A minibinder against the bacterial transglycosylase RlpA

The starting design is a 75-residue minibinder whose four helices and a connecting loop sit against the bacterial endolytic peptidoglycan transglycosylase RlpA. All structures and binding changes described here are computed predictions, not measurements.

Target sequence: MILRLSTLMLFFVISCASWQKGNYIESGNASWYGKQFHGRQTANGDKYNMFSMTAAHKTLPFNSQVKVVRRDNGNYVIVRINDRGPFIRGRVIDLSYEAAKALGIVDIGEAAVELYLINN

Starting binder sequence: MTKEEKKELKELLKDPKNRKIYKDFKKGFKEAVKEFGPYTEKNDPPFLGKVVQKYKEPPNIELLELALAYLKEEQ

Computed backbone of the complex, before any changes:
Amino acid sequence: MILRLSTLMLFFVISCASWQKGNYIESGNASWYGKQFHGRQTANGDKYNMFSMTAAHKTLPFNSQVKVVRRDNGNYVIVRINDRGPFIRGRVIDLSYEAAKALGIVDIGEAAVELYLINN
Amino acid sequence: MTKEEKKELKELLKDPKNRKIYKDFKKGFKEAVKEFGPYTEKNDPPFLGKVVQKYKEPPNIELLELALAYLKEEQ
């Protein structure tokens, strides 16, 4: 009985570790908002705060937590969806300035990414 | 906008529900031009956020992508 409970806890730990990656949503290009839009109302009613870790997505529920993984180096950011767009084919997310800076894409303008929905 | 994309848009617009979605999107696009100036790829979420903010999930994403491609060339 006790050894079987320990085995169950080990499976529980392995399962939790796999959830930290999140559920794959899609791949495509990421870009970011211009600083000039700071303070403008977003689609969910927030104000765009260029220093917050937020992003726009075409369809994900507002306040979804999304892991944005840069395909060429594996670096990532985690953002909250508070806006809609972009509706350009092939572009899947537009990041806040702060998220783009953390992902290292401000100067290059855009990068190929994978998106994962984090269930928390 | 490619010739194939124009054909895709034309096919989608055969459905009356898609024609209504397109008409509403086009109206919002024109209003956003008045507020923000011409659409650019760098102003997309602020520009289009105004157009689609009433939806939890915008309808028919393929149609909206083709509509955007068409309307940005016409502006």
């Amino acid at each position: 009985m006790i050894l079987r409970l320990s085995t169950l806890m080990l499976f529980f730990v392995i399962s939790c570790a796999s959830w930290q990656k999140g559920n794959y949503i899609e791949s495509g290009n990421a870009s970011w908002y211009g600083k000039q839009f700071h303070g403008r109302q977003t689609a969910n009613g927030d104000k765009y705060n260029m220093f917050s870790m937020t992003a726009a997505h075409k369809t994900l529920p507002f306040n979804s937590q999304v892991k944005v993984v840069r395909r060429d180096n594996g670096n990532y950011v985690i953002v909250r969806i508070n806006d809609r767009g972009p509706f350009i084919r092939g572009r899947v997310i537009d990041l806040s300035y702060e998220a783009a800076k953390a992902l290292g894409i401000v100067d290059i303008g855009e990068a190929a990414v994978e998106l994962y929905l984090i269930n928390n | 906008m490619t010739k194939e994309e124009k054909k895709e848009l034309k096919e989608l617009l055969k459905d009356p529900k898609n024609r209504k979605i397109y008409k509403d999107f086009k109206k919002g696009f024109k209003e956003a031009v008045k507020e923000f100036g011409p659409y650019t790829e760098k102003n997309d979420p602020p520009f289009l956020g105004k157009v689609v903010q009433k939806y939890k999930e915008p309808p028919n994403i393929e149609l909206l992508e083709l509509a955007l491609a068409y309307l940005k060339e016409e502006q």

The binder's Leu48, Val52, Leu64 and Leu68 gather around Phe87, in a target loop, while its Glu5, Glu8, Glu62 and Glu65 form salt bridges with target Arg89. Elsewhere, binder Pro46 rests against the target's Tyr33 and Phe37, and binder Phe36 lies against target Arg40. This design is the initial running best, and each candidate is made from and compared with the running best of the moment.

The first candidate combines Gln53Arg and Glu57Asn and is predicted to be tolerated. Gln53 only grazes target Thr42 and Ala43, whereas arginine lies against Ala43 and hydrogen-bonds to target Gln41. Position 57 stays at the margin. The added contact brings no evident net gain, and neither replacement is kept.

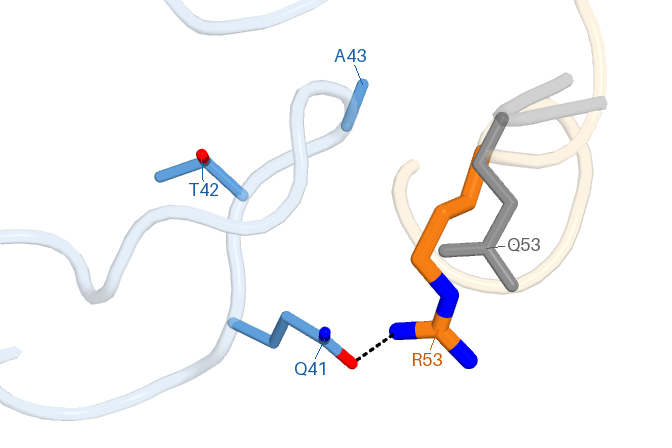
Gln53Arg with target Gln41, Thr42 and Ala43, showing the old side chain in gray, the new in orange and target residues in blue. Dashes in these pictures mark polar contacts in a single prediction; the text counts only contacts that most of the models share.

With Glu65Gln, predicted affinity is about unchanged. Salt bridges to target Lys58 and Arg89 give way to a hydrogen bond with the backbone of target Phe87, which may compensate for them. The running best keeps its glutamate.

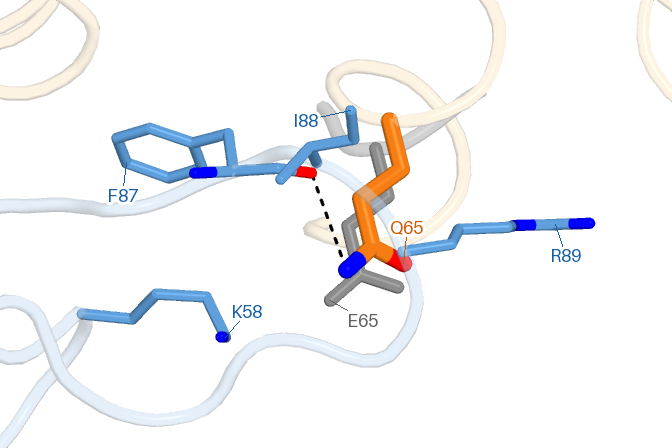
Glu65Gln with target Lys58, Phe87, Ile88 and Arg89.

Glu65Arg, at the same position, is expected to reduce affinity. No reliable binding arrangement emerges, but a positive side chain would plausibly repel target Lys58 and Arg89. The site appears to accept removal of the negative charge more readily than its reversal.

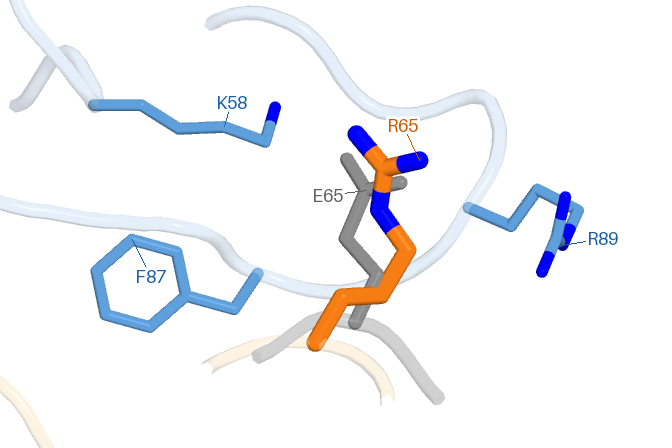
Glu65Arg with target Lys58, Phe87 and Arg89.

The pairing of Pro46Val and Leu66Tyr is predicted to be damaging. In the running best, the proline meets target Tyr33 and Phe37, and the leucine meets target Arg89. The candidate cannot be placed with confidence, and either replacement could be responsible.

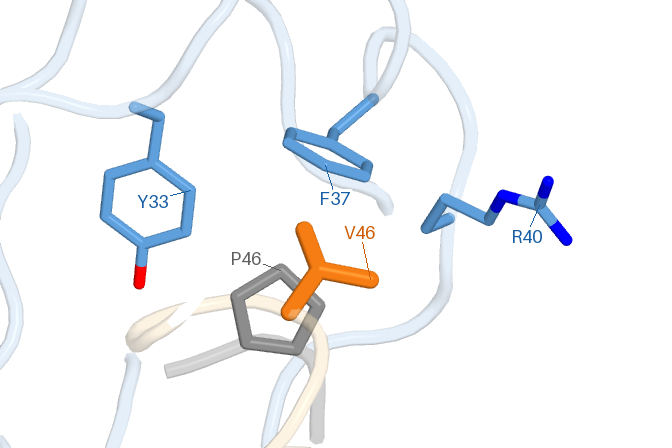
Pro46Val with target Tyr33, Phe37 and Arg40.

Phe36Tyr together with Asp44Tyr is expected to enhance affinity. Tyr36 keeps the contact with target Arg40, adds a hydrogen bond to it and reaches target Phe37. Tyr44, like the aspartate, touches target Pro86 and hydrogen-bonds to the Phe87 backbone, but it puts no negative charge near target Asp94. Nearby, binder Phe25, Glu35 and Asn43 gain contacts while Pro45 loses some. Added hydrogen bonding and relief of repulsion are both plausible causes. This candidate becomes the running best.

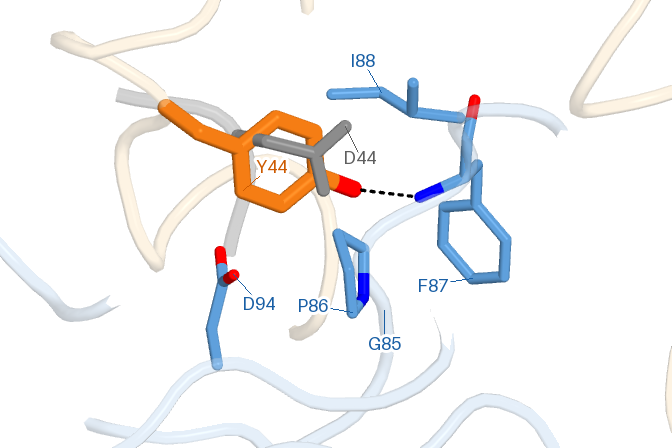
Asp44Tyr with target Gly85, Pro86, Phe87, Ile88 and Asp94.

When Tyr44Glu and Gly49Gln are introduced, predicted affinity decreases sharply. The new contacts are uncertain, but the old ones suggest two difficulties. Glutamate could restore the repulsion with target Asp94, and glutamine may not fit where Gly49 lies close to target Ala43, Asp83, Arg84 and Phe87.

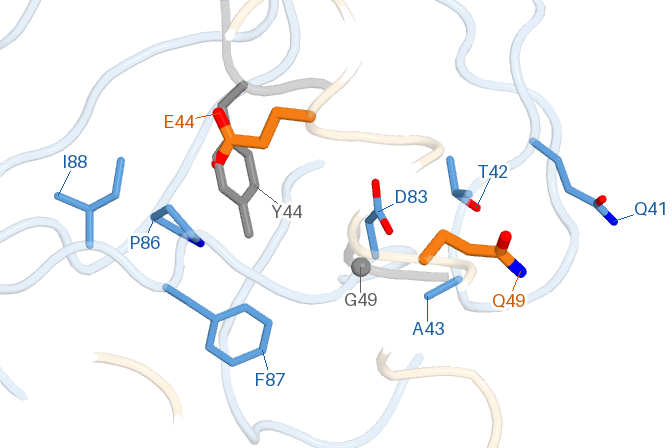
Tyr44Glu and Gly49Gln with target Gln41, Thr42, Ala43, Asp83, Pro86, Phe87 and Ile88.

Tyr36Asp with Pro46Asn is expected to hurt greatly. Asp36 forms a salt bridge with target Arg40 but gives up the ring's packing, and binder Glu35 loses its own bridge to that arginine. Asn46 touches target Phe37 and Arg40 but, unlike proline, not Tyr33. A relocated salt bridge seems poor compensation for removing both rings.

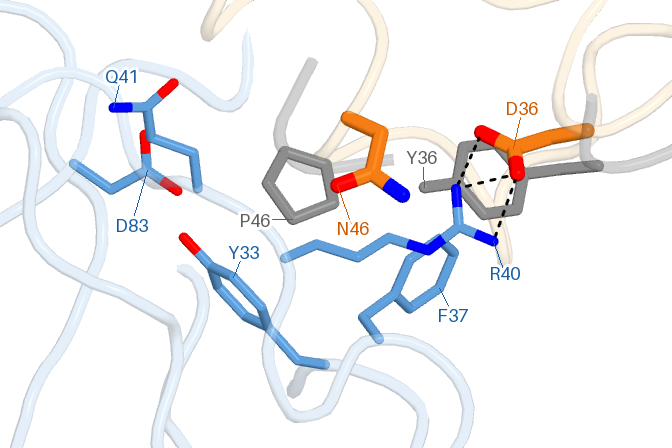
Pro46Asn and Tyr36Asp with target Tyr33, Phe37, Arg40, Gln41 and Asp83.

The candidate carrying Ile61Met and Leu66Ala is predicted to be severely damaging. Ile61 nestles against target Lys58, Thr59 and Phe87, while Leu66 only brushes Arg89. Loss of the branched isoleucine is thus a plausible cause, although the replacements are not separated and no dependable structure results.

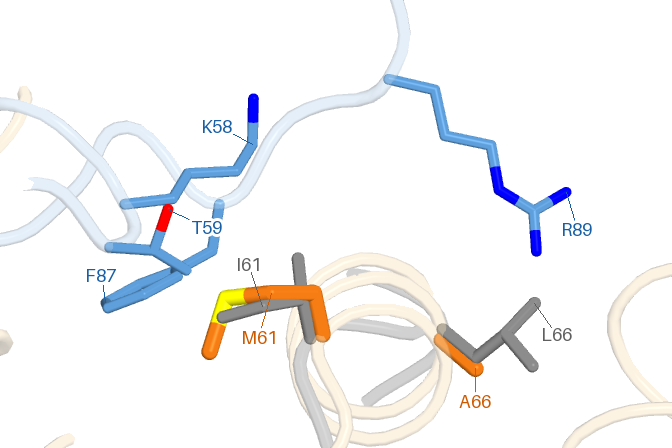
Ile61Met and Leu66Ala with target Lys58, Thr59, Phe87 and Arg89.

Leu64Ile is expected to reduce affinity. Isoleucine still meets target Phe87, but the binder shifts. Its Tyr44 gains a hydrogen bond to target Asp94 and its Leu48 meets Phe87, while its Phe25 leaves Phe87, its Tyr36 leaves target Phe37 and its Glu35 loses the bridge to Arg40. Moving one branch point appears to disturb the fit across the interface.

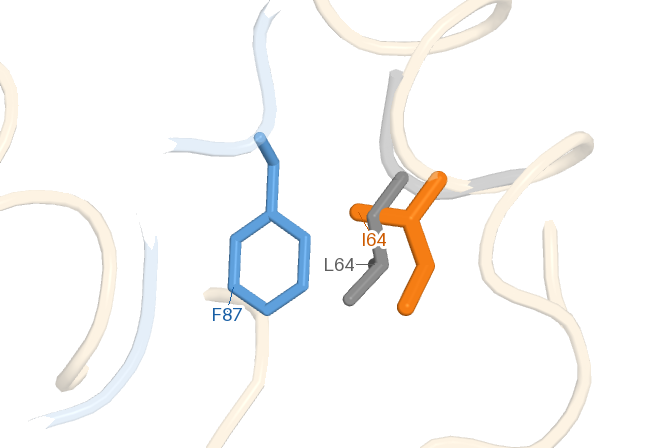
Leu64Ile with target Phe87.

Glu41Asp combined with Tyr44Leu is predicted to be tolerated. Position 41 retains its backbone hydrogen bond to target Arg91, and both new residues lie against target Ile88. That packing may offset the loss of the tyrosine's contacts with target Pro86 and Phe87. The pair is not carried forward.

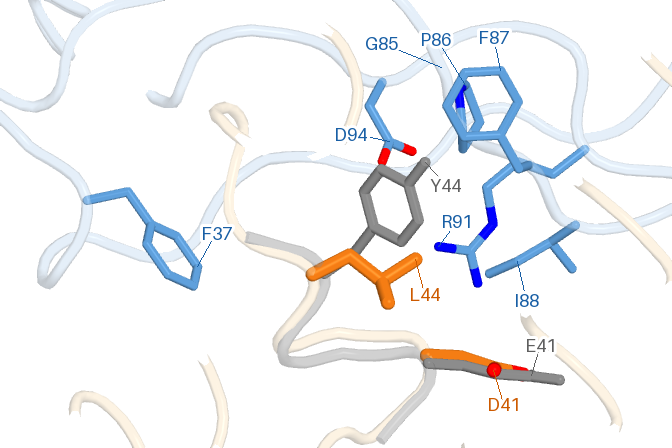
Tyr44Leu and Glu41Asp with target Phe37, Gly85, Pro86, Phe87, Ile88, Arg91 and Asp94.

For Asn43Leu with Gly49Gln, predicted affinity decreases steeply, and the binder's placement is unresolved. A leucine side chain cannot reproduce the hydrogen bond from Asn43 to target Gln36. Both candidates containing Gln49 fare very poorly, which suggests crowding there without proving it.

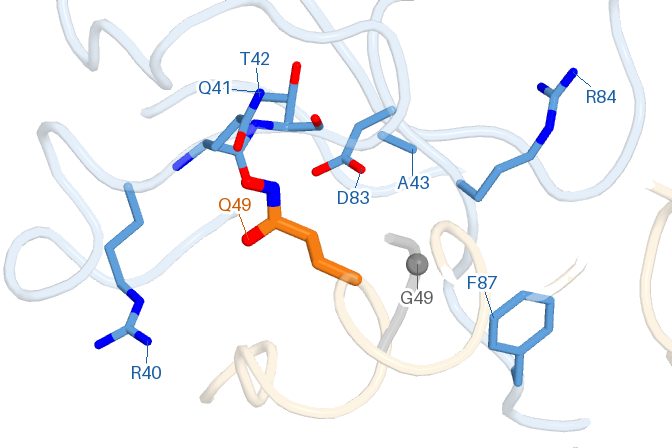
Gly49Gln with target Arg40, Gln41, Thr42, Ala43, Asp83, Arg84 and Phe87.

Lys42Arg and Gln53Glu together are predicted to be advantageous. Glu53 keeps the contact with target Ala43, reaches Phe62 and forms a salt bridge with Arg84. Arg42 skims the target around Trp32, Arg91 and Glu110, whereas lysine has no stable partner. The salt bridge is an appealing explanation, but the gain belongs to the pair, and both enter the running best.

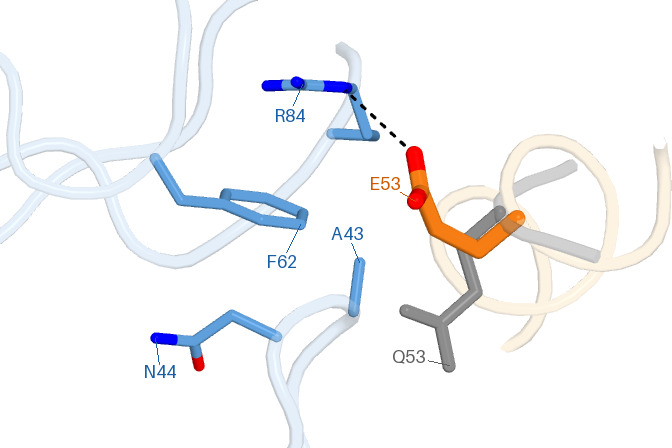
Gln53Glu with target Ala43, Asn44, Phe62 and Arg84.

Tyr36Phe with Asn43Ser leaves predicted affinity much the same and is not adopted. Hydrogen bonds to target Arg40 and Gln36 disappear, but both positions still touch target Phe37, and the ring stays against Arg40. Packing may matter more here than hydrogen bonding.

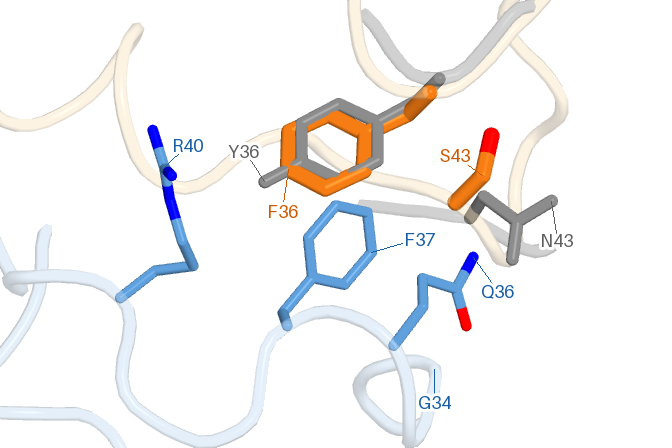
Tyr36Phe and Asn43Ser with target Gly34, Gln36, Phe37 and Arg40.

Glu62Gln is expected neither to help nor to hurt. In this background either side chain makes only glancing contact with target Arg89, so the charge probably contributes little. Glu62 stays.

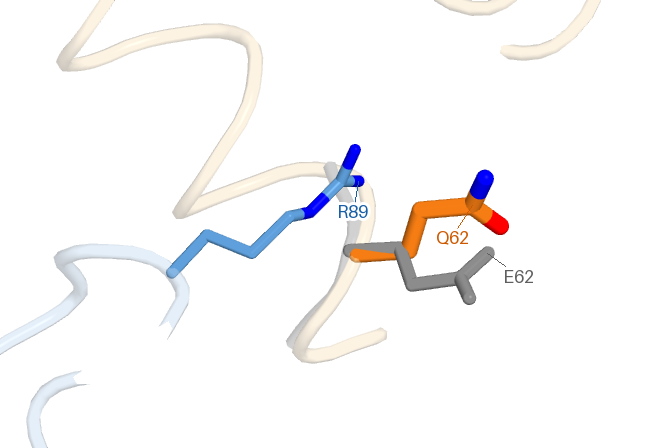
Glu62Gln with target Arg89.

With Glu53Phe, predicted affinity decreases. Phenylalanine preserves the contacts with target Ala43 and Phe62 but forfeits the salt bridge to Arg84. This single replacement supports the inference that the charge of Glu53 is useful.

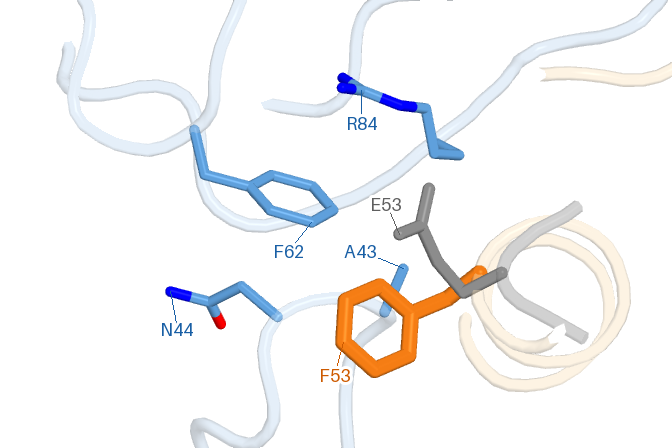
Glu53Phe with target Ala43, Asn44, Phe62 and Arg84.

Glu41Asp, now on its own, is expected to enhance affinity greatly, and it joins the running best. Both acids touch target Ile88 and make a backbone hydrogen bond to Arg91, and binder Asn43 loses its bond to target Gln36, so the contacts do not explain the gain. The earlier neutral result may reflect the accompanying Tyr44Leu or the different background.

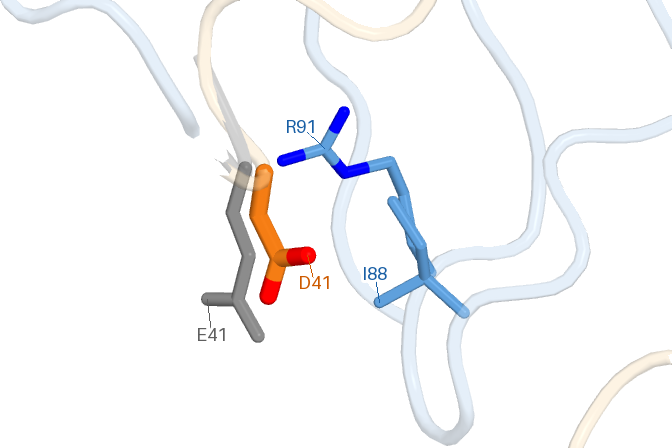
Glu41Asp with target Ile88 and Arg91.

This candidate is the overall best. It carries Phe36Tyr, Glu41Asp, Lys42Arg, Asp44Tyr and Gln53Glu, its interface is modelled with confidence, and its predicted affinity is far above that of the starting design.

Final binder sequence: MTKEEKKELKELLKDPKNRKIYKDFKKGFKEAVKEYGPYTDRNYPPFLGKVVEKYKEPPNIELLELALAYLKEEQ

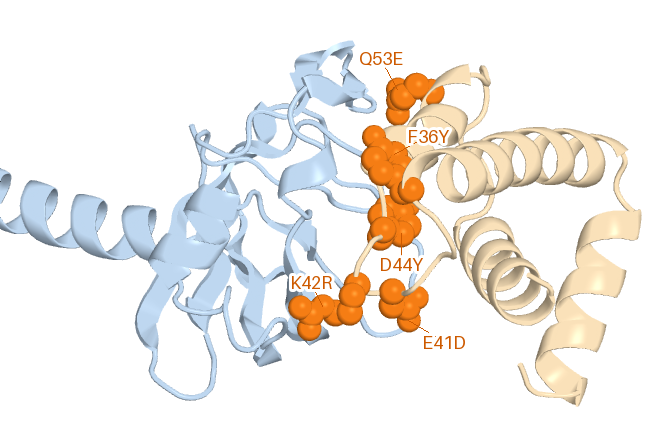
The whole final complex, with the target pale blue, the binder pale orange and side chains that differ from the start as orange spheres.

The predictions favor a binder that surrounds target Phe87 with nonpolar side chains, here Phe25, Val52, Ile61, Leu64 and Leu68, with leucine preferred to isoleucine at 64. They also favor an aromatic ring at binder position 36 and proline at 46 against target Phe37, and an uncharged, bulky residue at 44. Acidic residues suit the target's basic groups: Glu53 pairs with target Arg84, Glu35 with Arg40, and several glutamates with Arg89, although glutamine is tolerated at either 62 or 65. At binder position 41, aspartate is preferred in the final background.

The predictions disfavor arginine at binder position 65 and phenylalanine in place of Glu53. Less certainly, because the evidence comes from paired replacements, they argue against an acid at 44, enlarging Gly49, and giving up Pro46, Ile61, Leu66 or the ring at 36.